Replacing side chains in an antibody against 4-carboxymuconolactone decarboxylase

The surface that this antibody Fv covered on 4-carboxymuconolactone decarboxylase, from Pseudomonadota, was mostly helical and ran out into the short tail at the end of the chain. It mixed leucines and other nonpolar residues with acidic and basic ones. All structures and outcomes here were predicted by computation, and none was verified by measurement.

Target sequence: MDSDTFKKGRKIREELLGEDYVRKALDEANDFDRDFQEYITECGWGRIWGRDGLTRKQRSLLNLGMLTCMGRLPELELHVGVALRNGLTKEEIKEVFIHVAGYCGIPAALEGQKVARKVIEQTGL

Starting antibody: VH: QVQLQESGPGLVKPSQTLSLTCSFSGFSGNPPYYAFGWIRQPSGKGLEWLAYIILFGIIYYNPSLKSRLTISKDTSKNQVSLKITSVTAADTAVYFCARRYRAGLDYWGQGTLVTVSS VL: DIQMTQSTSSLSASVGDRVTITCRASQRINNELAWYQQKPGKAVKLLIYYANKLESGVPSRFSGSGSGTDYTLTISSLQQEDFATYFCQQGNPENSTFGQGTKLEIK

Predicted starting complex, target first:
């Protein structure tokens, strides 16, 4: 089921995560996963990331802070990659963890910083 | 075990487009984060970096060659590709693909010779 | 555009010698400096990353040092298998450049 919002969401997701990643995620979806993958693509990437109220760079900063504070480390790993894709520098990402340390606590920020370091090393930046 | 292998046409005529493919396997970690580079070496000469593709498809080209280069990645086929347009004899070299990791090139293919000749 | 210069194109040494190969950048670079070994018929091998970090599986007789514009690769006790060409590379993803190489030959 390919709504206009789904098509927009898929394009944004591909721009941020790569065509190969998105094609694999959708192709490997089974009956258990397919509805949620379609929801993520349409509602997450289409309806949220498709809004003009914040830049993609600003949305990435927001996500890094929230995911770190919540301790959602697998999703943080993905979104550190998205943030780098959206043009955040290593210095800007460092500032996120300093900020989170002040508002959410040093342990949460330290865990997030370790995840970000791993992503930076894997990407060769 | 990490492996990379280049494949190319061997011989290309001047003014044509050179197309290279690198097949990779044995990588751990998150496939969207796999980073790659293309490097070439003319016979008896040094190494020249051509391009990087990193992180979800961020691309960097050697500025002196940028207008002629196109790099792409297809993780579903485990391949990285490079195209060089309008080739001349100066493009004759061994072409390597390599993994970029920790700002270095930690695994290299064996290289494939491409000769540009009439 | 950052030029990487290896002032010595060829170096002769004997097994057991301490060998130092130098690499100079035309302007200051960060610690993203790598050293590679190239032998005929073999894949290029990474030795050192981040200027002074030893790659896994590389013998401890290899070490890297330096900062700013001046970097060195040291082989503390040369072995028969170490005769090869050595390249430095500054790893800036926007414009990565290699030194021209230093060929290490048996004396």
């Amino acid at each position: 089921m390919d709504s206009d919002t789904f098509k927009k969401g898929r394009k944004i997701r591909e721009e941020l995560l790569g065509e190969d990643y998105v094609r694999k995620a959708l192709d490997e979806a089974n009956d258990f996963d397919r509805d949620f993958q379609e929801y993520i693509t349409e509602c997450g990437w289409g309806r949220i990331w498709g809004r003009d109220g914040l830049t993609r760079k600003q949305r990435s900063l927001l996500n890094l802070g929230m995911l770190t504070c919540m301790g959602r480390l697998p999703e943080l790993e993905l979104h550190v990659g998205v943030a780098l894709r959206n043009g955040l520098t290593k210095e800007e990402i460092k500032e996120v963890f300093i900020h989170v340390a002040g508002y959410c606590g040093i342990p949460a920020a330290l865990e997030g910083q370790k995840v970000a370091r791993k992503v930076i090393e894997q990407t060769g930046l | 075990q990490v492996q990379l292998q280049e494949s190319g046409p061997g011989l290309v005529k001047p003014s044509q487009t050179l197309s290279l493919t690198c097949s990779f396997s044995g990588f751990s970690g998150n496939p969207p984060y796999y980073a790659f580079g293309w490097i070439r070496q003319p016979s008896g000469k040094g190494l020249e970096w051509l391009a990087y593709i990193i992180l979800f498809g961020i691309i960097y080209y050697n500025p002196s060659l940028k207008s002629r280069l196109t790099i792409s990645k297809d993780t579903s086929k485990n391949q990285v590709s490079l195209k060089i347009t309008s080739v001349t004899a100066a493009d004759t070299a061994v072409y390597f693909c390599a993994r970029r990791y920790r700002a270095g090139l930690d695994y290299w293919g064996q290289g494939t010779l491409v000769t540009v000749s009439s | 555009d950052i030029q990487m210069t290896q002032s010595t194109s060829s170096l002769s040494a004997s097994v057991g010698d301490r060998v130092t190969i130098t690499c100079r950048a035309s302007q200051r670079i960060n610690n993203e400096l790598a050293w590679y070994q190239q032998k005929p018929g073999k894949a290029v091998k990474l030795l050192i990353y981040y200027a002074n970090k030893l790659e896994s599986g590389v013998p401890s007789r290899f070490s890297g040092s330096g900062s700013g514009t001046d970097y060195t690769l040291t082989i503390s006790s040369l072995q028969q298998e170490d005769f090869a060409t050595y390249f430095c590379q500054q790893g800036n993803p926007e414009n990565s450049t290699f030194g021209q190489g230093t060929k290490l030959e048996i004396k």

The prefixes H: and L: mark the antibody's heavy and light chains, each numbered sequentially rather than by an antibody scheme. Residues without a prefix belong to the target. Each design was built on, and compared with, the best one so far, called the baseline.

The first design carried H:Y33V, and the predicted binding call was a loss. In CDR-H1, the tyrosine had rested against E77, G81, V119 and T123 and hydrogen-bonded to the backbone of E77 and L78. The valine version could not be placed reliably on the target, perhaps because so short a side chain could not span those helices.

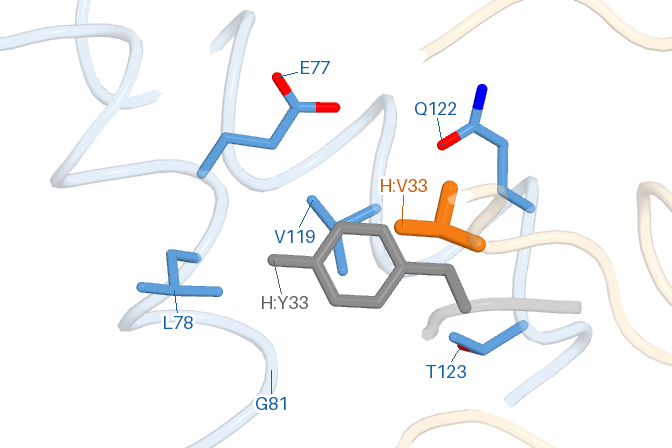
H:Y33V is shown with the old side chain in gray, the new one in orange, and target residues including E77, G81, V119 and T123 in blue. Here and below, any dashes link polar atoms that lie close in one sampled model; the text counts only contacts that most of the models share.

H:Y101W was predicted to make the antibody bind worse. This CDR-H3 tyrosine had lain against E121 and Q122. Tryptophan kept an aromatic ring but added bulk, which may have fitted poorly, although the modelled complex was too uncertain to show this.

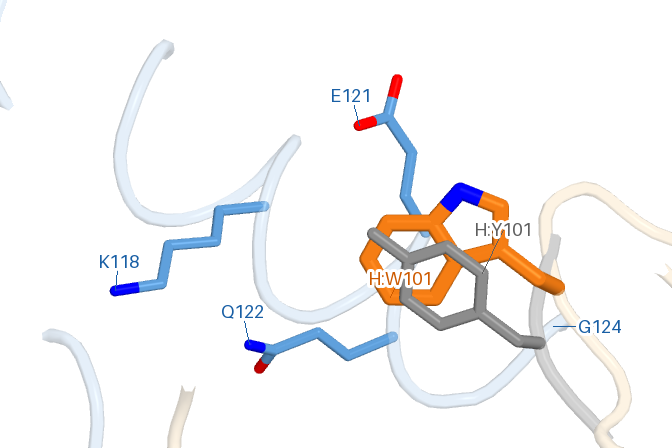
H:Y101W is shown with target residues K118, E121, Q122 and G124.

Predicted binding after L:E32W was weaker. The CDR-L1 glutamate had formed a salt bridge with K90, which a large, neutral ring could not reproduce. No dependable structure emerged, so the missing charge was only a likely cause.

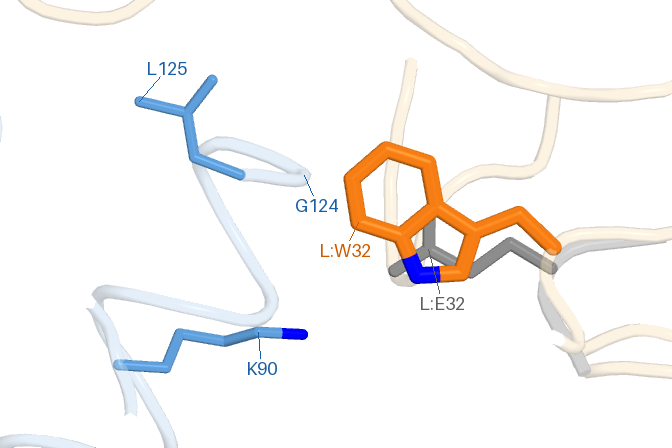
L:E32W appears beside target residues K90, G124 and L125.

Set against the baseline, L:E32I came out worse in the prediction, again without a trustworthy structure. Isoleucine is much smaller than tryptophan, so the two results together pointed to the loss of the pairing with K90 more than to bulk. The starting antibody remained the baseline.

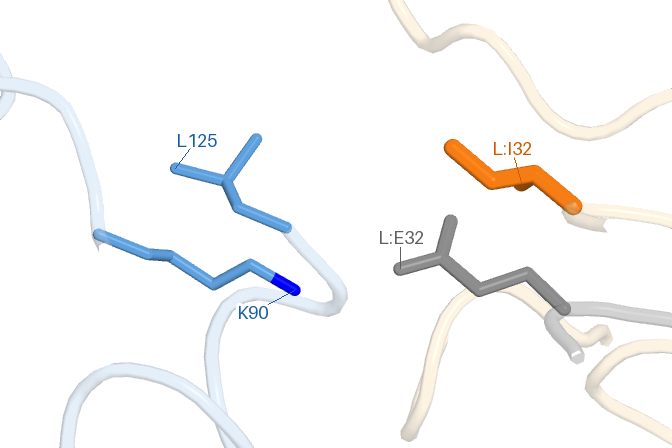
L:E32I appears beside target residues K90 and L125.

For H:Y33F together with L:E94K, the computed call was a gain. Without the hydroxyl, H:F33 gave up the hydrogen bonds to E77 and L78, but its ring kept the earlier packing and also met Q122. Nearby, H:L55 reached L125 and H:F56 reached L78. The CDR-L3 residue had no lasting target contact as either glutamate or lysine. This design alone could not divide the credit, and both replacements entered the baseline.

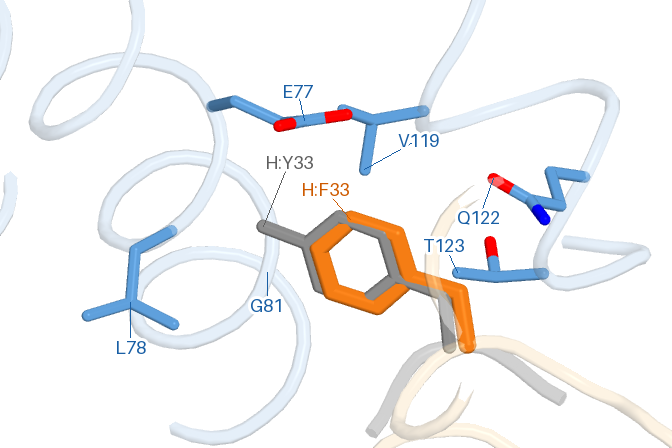
H:Y33F is shown among target residues E77, L78, G81, V119, Q122 and T123.

H:F33T was expected to make the antibody bind far worse. A small, polar threonine replaced the ring that had bridged from E77 and G81 to V119, Q122 and T123, and no reliable placement was found. Like the valine result, this suggested that the site needed a broad packing surface.

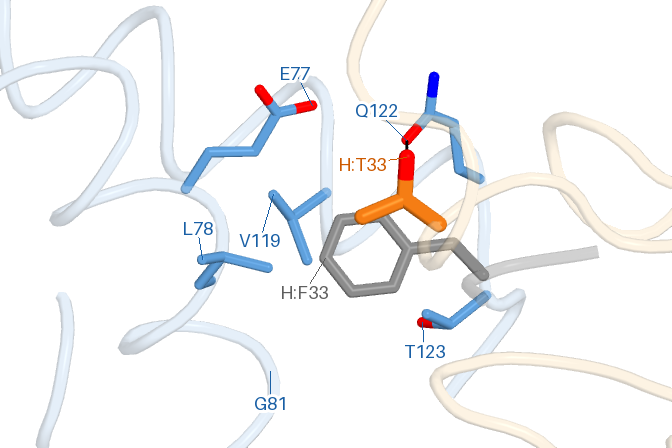
H:F33T is shown with target residues including E77, G81, V119 and T123.

Modelled binding after H:I54L was far weaker. The CDR-H2 isoleucine had touched L125 at the target's tail. Leucine has the same size and a similar nonpolar character but branches farther from the backbone, so shape may have mattered. With no credible structure for this design, the contacts could not explain so large a drop.

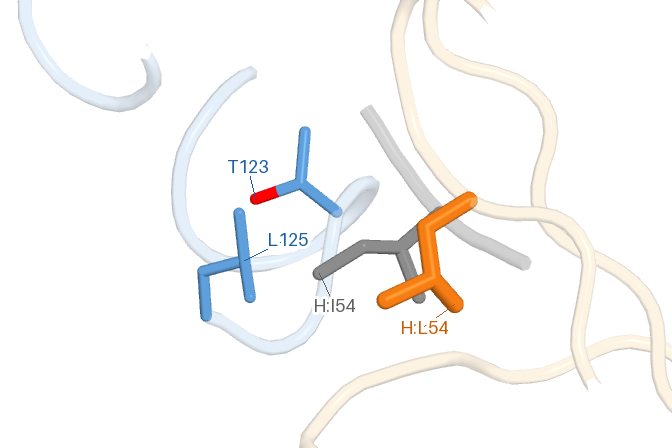
H:I54L is drawn next to target residues T123 and L125.

Compared with the baseline, H:F56D plus L:P93V was predicted to be worse. In CDR-H2, H:F56 had covered a nonpolar patch made of L16, L17, L78, G81 and V82. The aspartate left that patch and only hydrogen-bonded to R85 through its own backbone. H:L55 lost G81 and L125, while H:I54 gained T123. In CDR-L3, valine touched L125 just as proline had. Lost nonpolar packing seemed the likelier cause, though neither replacement was tested alone.

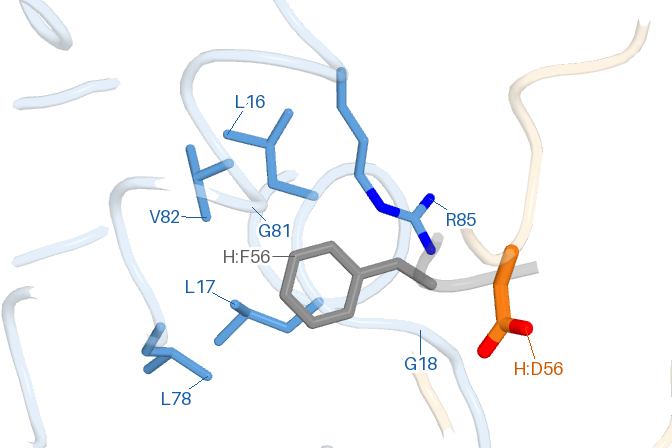
H:F56D is shown with target residues including L16, L17, L78, V82 and R85.

The predicted call for H:F56E with H:R100H was a large loss, and the complex could not be modelled with confidence. Glutamate put a charge where the ring had met nonpolar residues. In CDR-H3, the shorter histidine replaced an arginine that had leaned on G124 and hydrogen-bonded to its backbone. Either change, or both, could have been responsible.

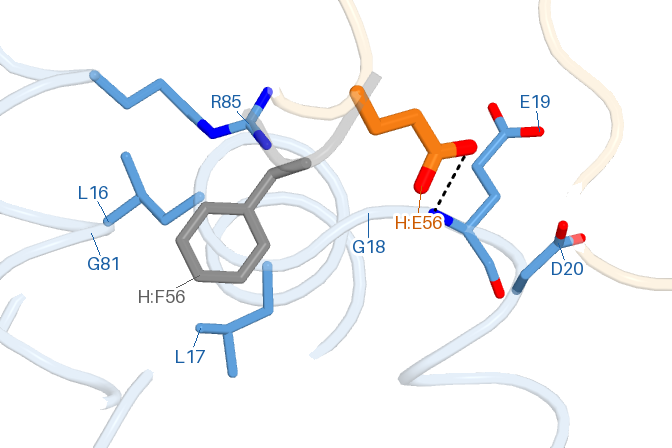
H:F56E is shown with target residues including L16, L17, D20, G81 and R85.

H:A103I left the antibody's expected binding about the same. The CDR-H3 alanine had only grazed G124, and isoleucine found no stable contact, so its extra nonpolar surface apparently went unused. The salt bridge between L:E32 and K90 also disappeared with little apparent cost, a caution against treating that bond as essential. The replacement was not kept.

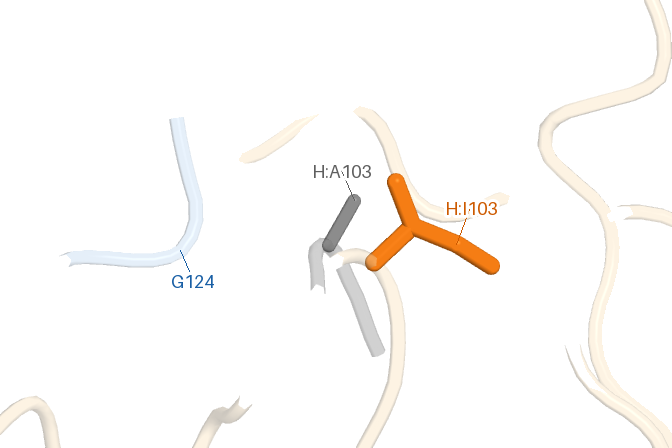
H:A103I is drawn with target residue G124.

Computed binding after H:F33Y was weaker. Restoring the hydroxyl restored the hydrogen bonds to the backbone of E77 and L78, with the same packing partners. Because L:K94 stayed in place, this comparison isolated the advantage of phenylalanine over tyrosine. A polar group must shed water to enter an interface, and these bonds may not have repaid that cost.

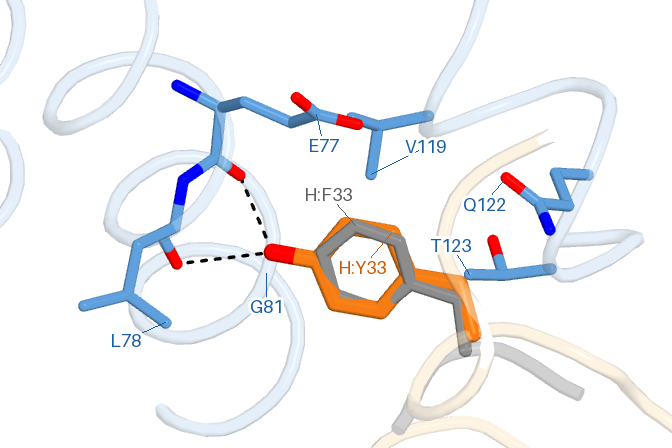
H:F33Y is shown among target residues E77, L78, G81, V119, Q122 and T123.

Against the baseline, H:P32R was predicted to be better. The CDR-H1 proline had touched Y21, whereas arginine lay along L17 and L78 and hydrogen-bonded to the backbone of L17. Its long stem and polar tip plausibly suited a spot offering both leucine side chains and an accessible backbone. CDR-H2 contacts shifted too: H:I54 gained T123, H:F56 gained G18 and H:I58 gained L84, while H:L55 lost G81, R85 and T123. This design became the baseline.

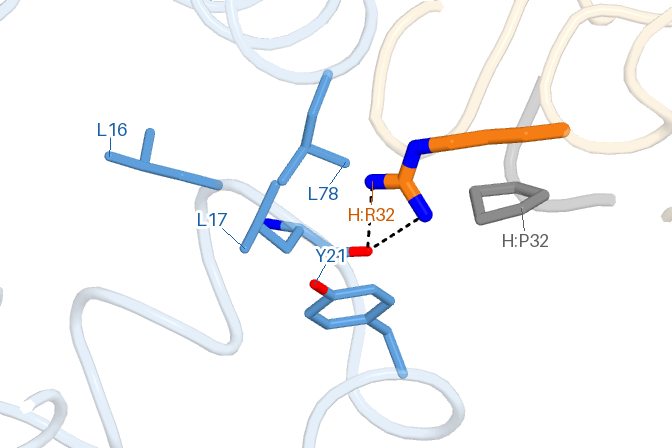
H:P32R appears with target residues L16, L17, Y21 and L78.

For H:F33Q, the modelled call was a large loss, with no convincing arrangement on the target. Glutamine had more reach than valine or threonine, but it was flexible and polar. Length alone apparently could not substitute for a flat ring against E77, G81, V119, Q122 and T123.

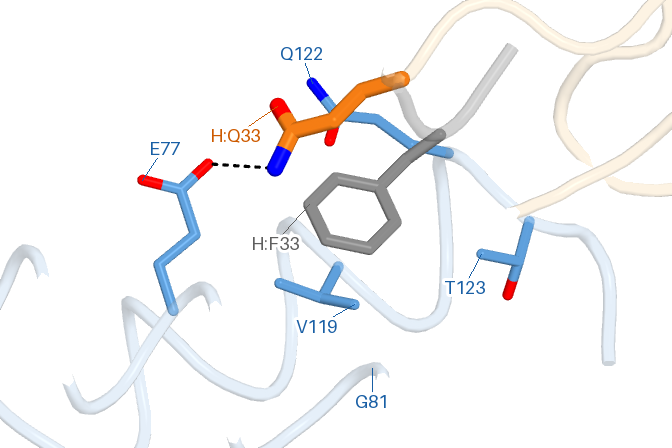
H:F33Q is shown among target residues E77, G81, V119, Q122 and T123.

H:R102K combined with L:K94D was predicted to make the antibody bind worse. In CDR-H3, lysine preserved the packing and the backbone-to-backbone hydrogen bond with E121, but lost the salt bridge despite its positive charge. The light-chain position still made no persistent contact, and H:L55 regained G81 and T123. Arginine's longer reach and broader charged tip may have paired better with E121, although a cost from the light-chain charge reversal could not be excluded.

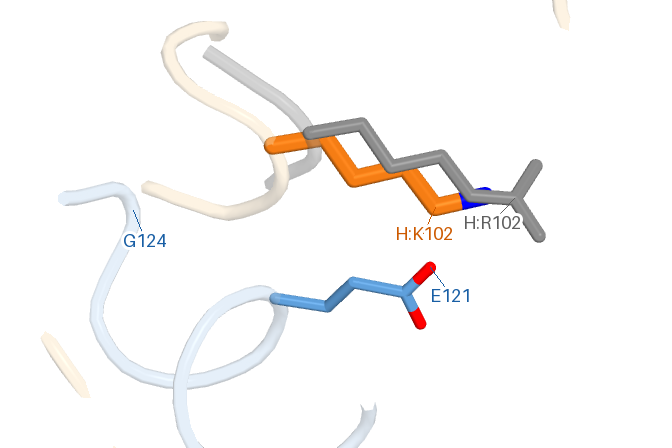
H:R102K is drawn beside target residues E121 and G124.

Predicted binding after H:F56I was far stronger. In this baseline, the phenylalanine sat against E15, L17 and G18. Isoleucine instead settled against G81, with its backbone hydrogen-bonded to R85. The framework residue H:T75 gained a hydrogen bond to D20, while H:R32 lost its packing against L17 and L78. Aspartate had made the same kind of bond to R85 in an earlier, weaker-ranked design, so the gain probably also involved a compact nonpolar side chain fitting over the glycine. The replacement was carried forward.

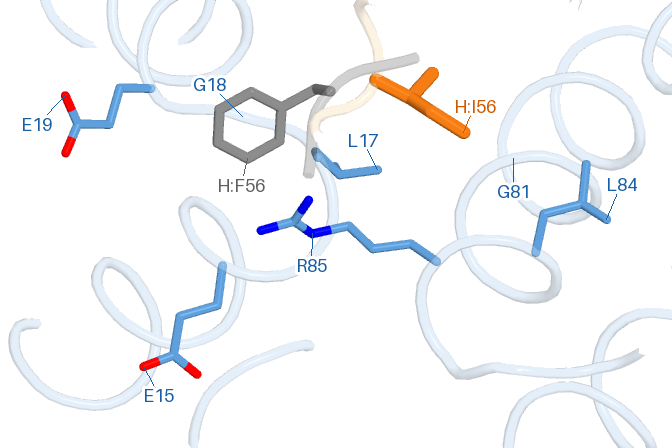
H:F56I is shown with target residues including E15, L17, G18, G81 and R85.

Relative to that baseline, H:G57K with H:R100S was computed to be far worse. The CDR-H2 glycine had hydrogen-bonded to R85 through its backbone, whereas lysine lost the bond and pressed a positive charge close to that arginine. Serine gave up the hold of H:R100 on G124 and merely brushed Q122, T123 and G124. H:I56 also left G81, and new packing by H:R32 on L78 and by H:L55 on L84 and T123 did not compensate. Charge repulsion and a looser grip on the tail were both plausible causes, and neither replacement was kept.

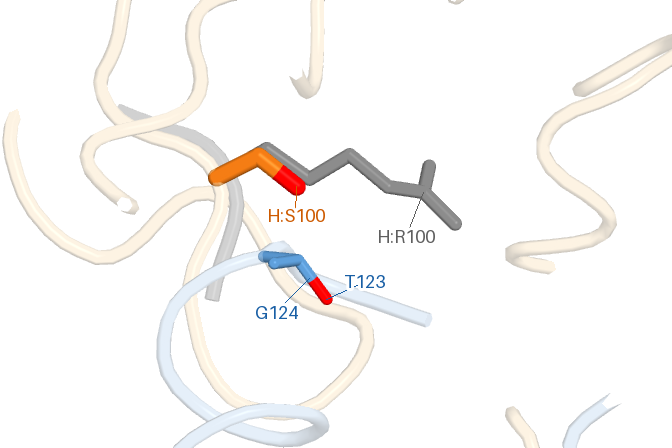
H:R100S is drawn next to target residues T123 and G124.

The best design overall combined H:P32R, H:Y33F, H:F56I and L:E94K. It was predicted to bind far better than the starting antibody, and its interface was modelled with confidence.

Final antibody: VH: QVQLQESGPGLVKPSQTLSLTCSFSGFSGNPRFYAFGWIRQPSGKGLEWLAYIILIGIIYYNPSLKSRLTISKDTSKNQVSLKITSVTAADTAVYFCARRYRAGLDYWGQGTLVTVSS VL: DIQMTQSTSSLSASVGDRVTITCRASQRINNELAWYQQKPGKAVKLLIYYANKLESGVPSRFSGSGSGTDYTLTISSLQQEDFATYFCQQGNPKNSTFGQGTKLEIK

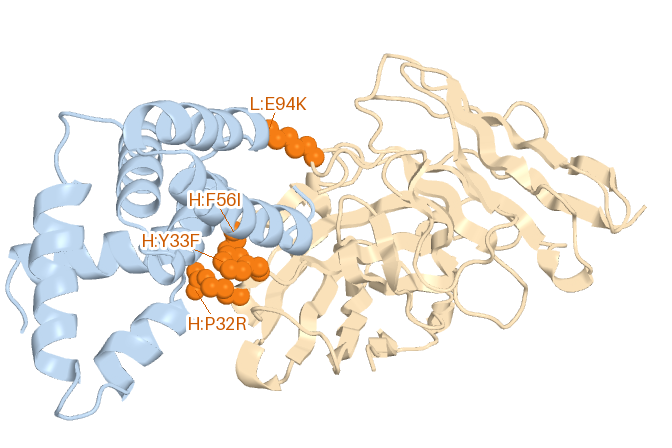
The whole final complex is shown with the target in pale blue, the antibody in pale orange, and the side chains that differ from the start as orange spheres.

Against this target, the predictions favored a plain aromatic ring at H:F33, packed against E77, V119, Q122 and T123, an arginine at H:R32 to reach the backbone of L17, and a compact nonpolar side chain at H:I56 over G81. They also favored keeping H:I54 against T123 and L125, H:Y101 against E121 and Q122, and the acidic L:E32 near K90. Evidence from paired replacements, which was less direct, supported H:G57 beside R85, H:R100 at the backbone of G124, and H:R102 opposite E121. L:K94 was carried along without any demonstrated benefit of its own.

The predictions disfavored small or polar substitutes for H:F33 and, more tentatively, acidic ones for H:I56 or a positive charge next to R85. Even swaps that looked conservative, such as H:I54L and H:Y101W, were costly, suggesting that this surface rewarded a particular side-chain shape as well as suitable chemistry.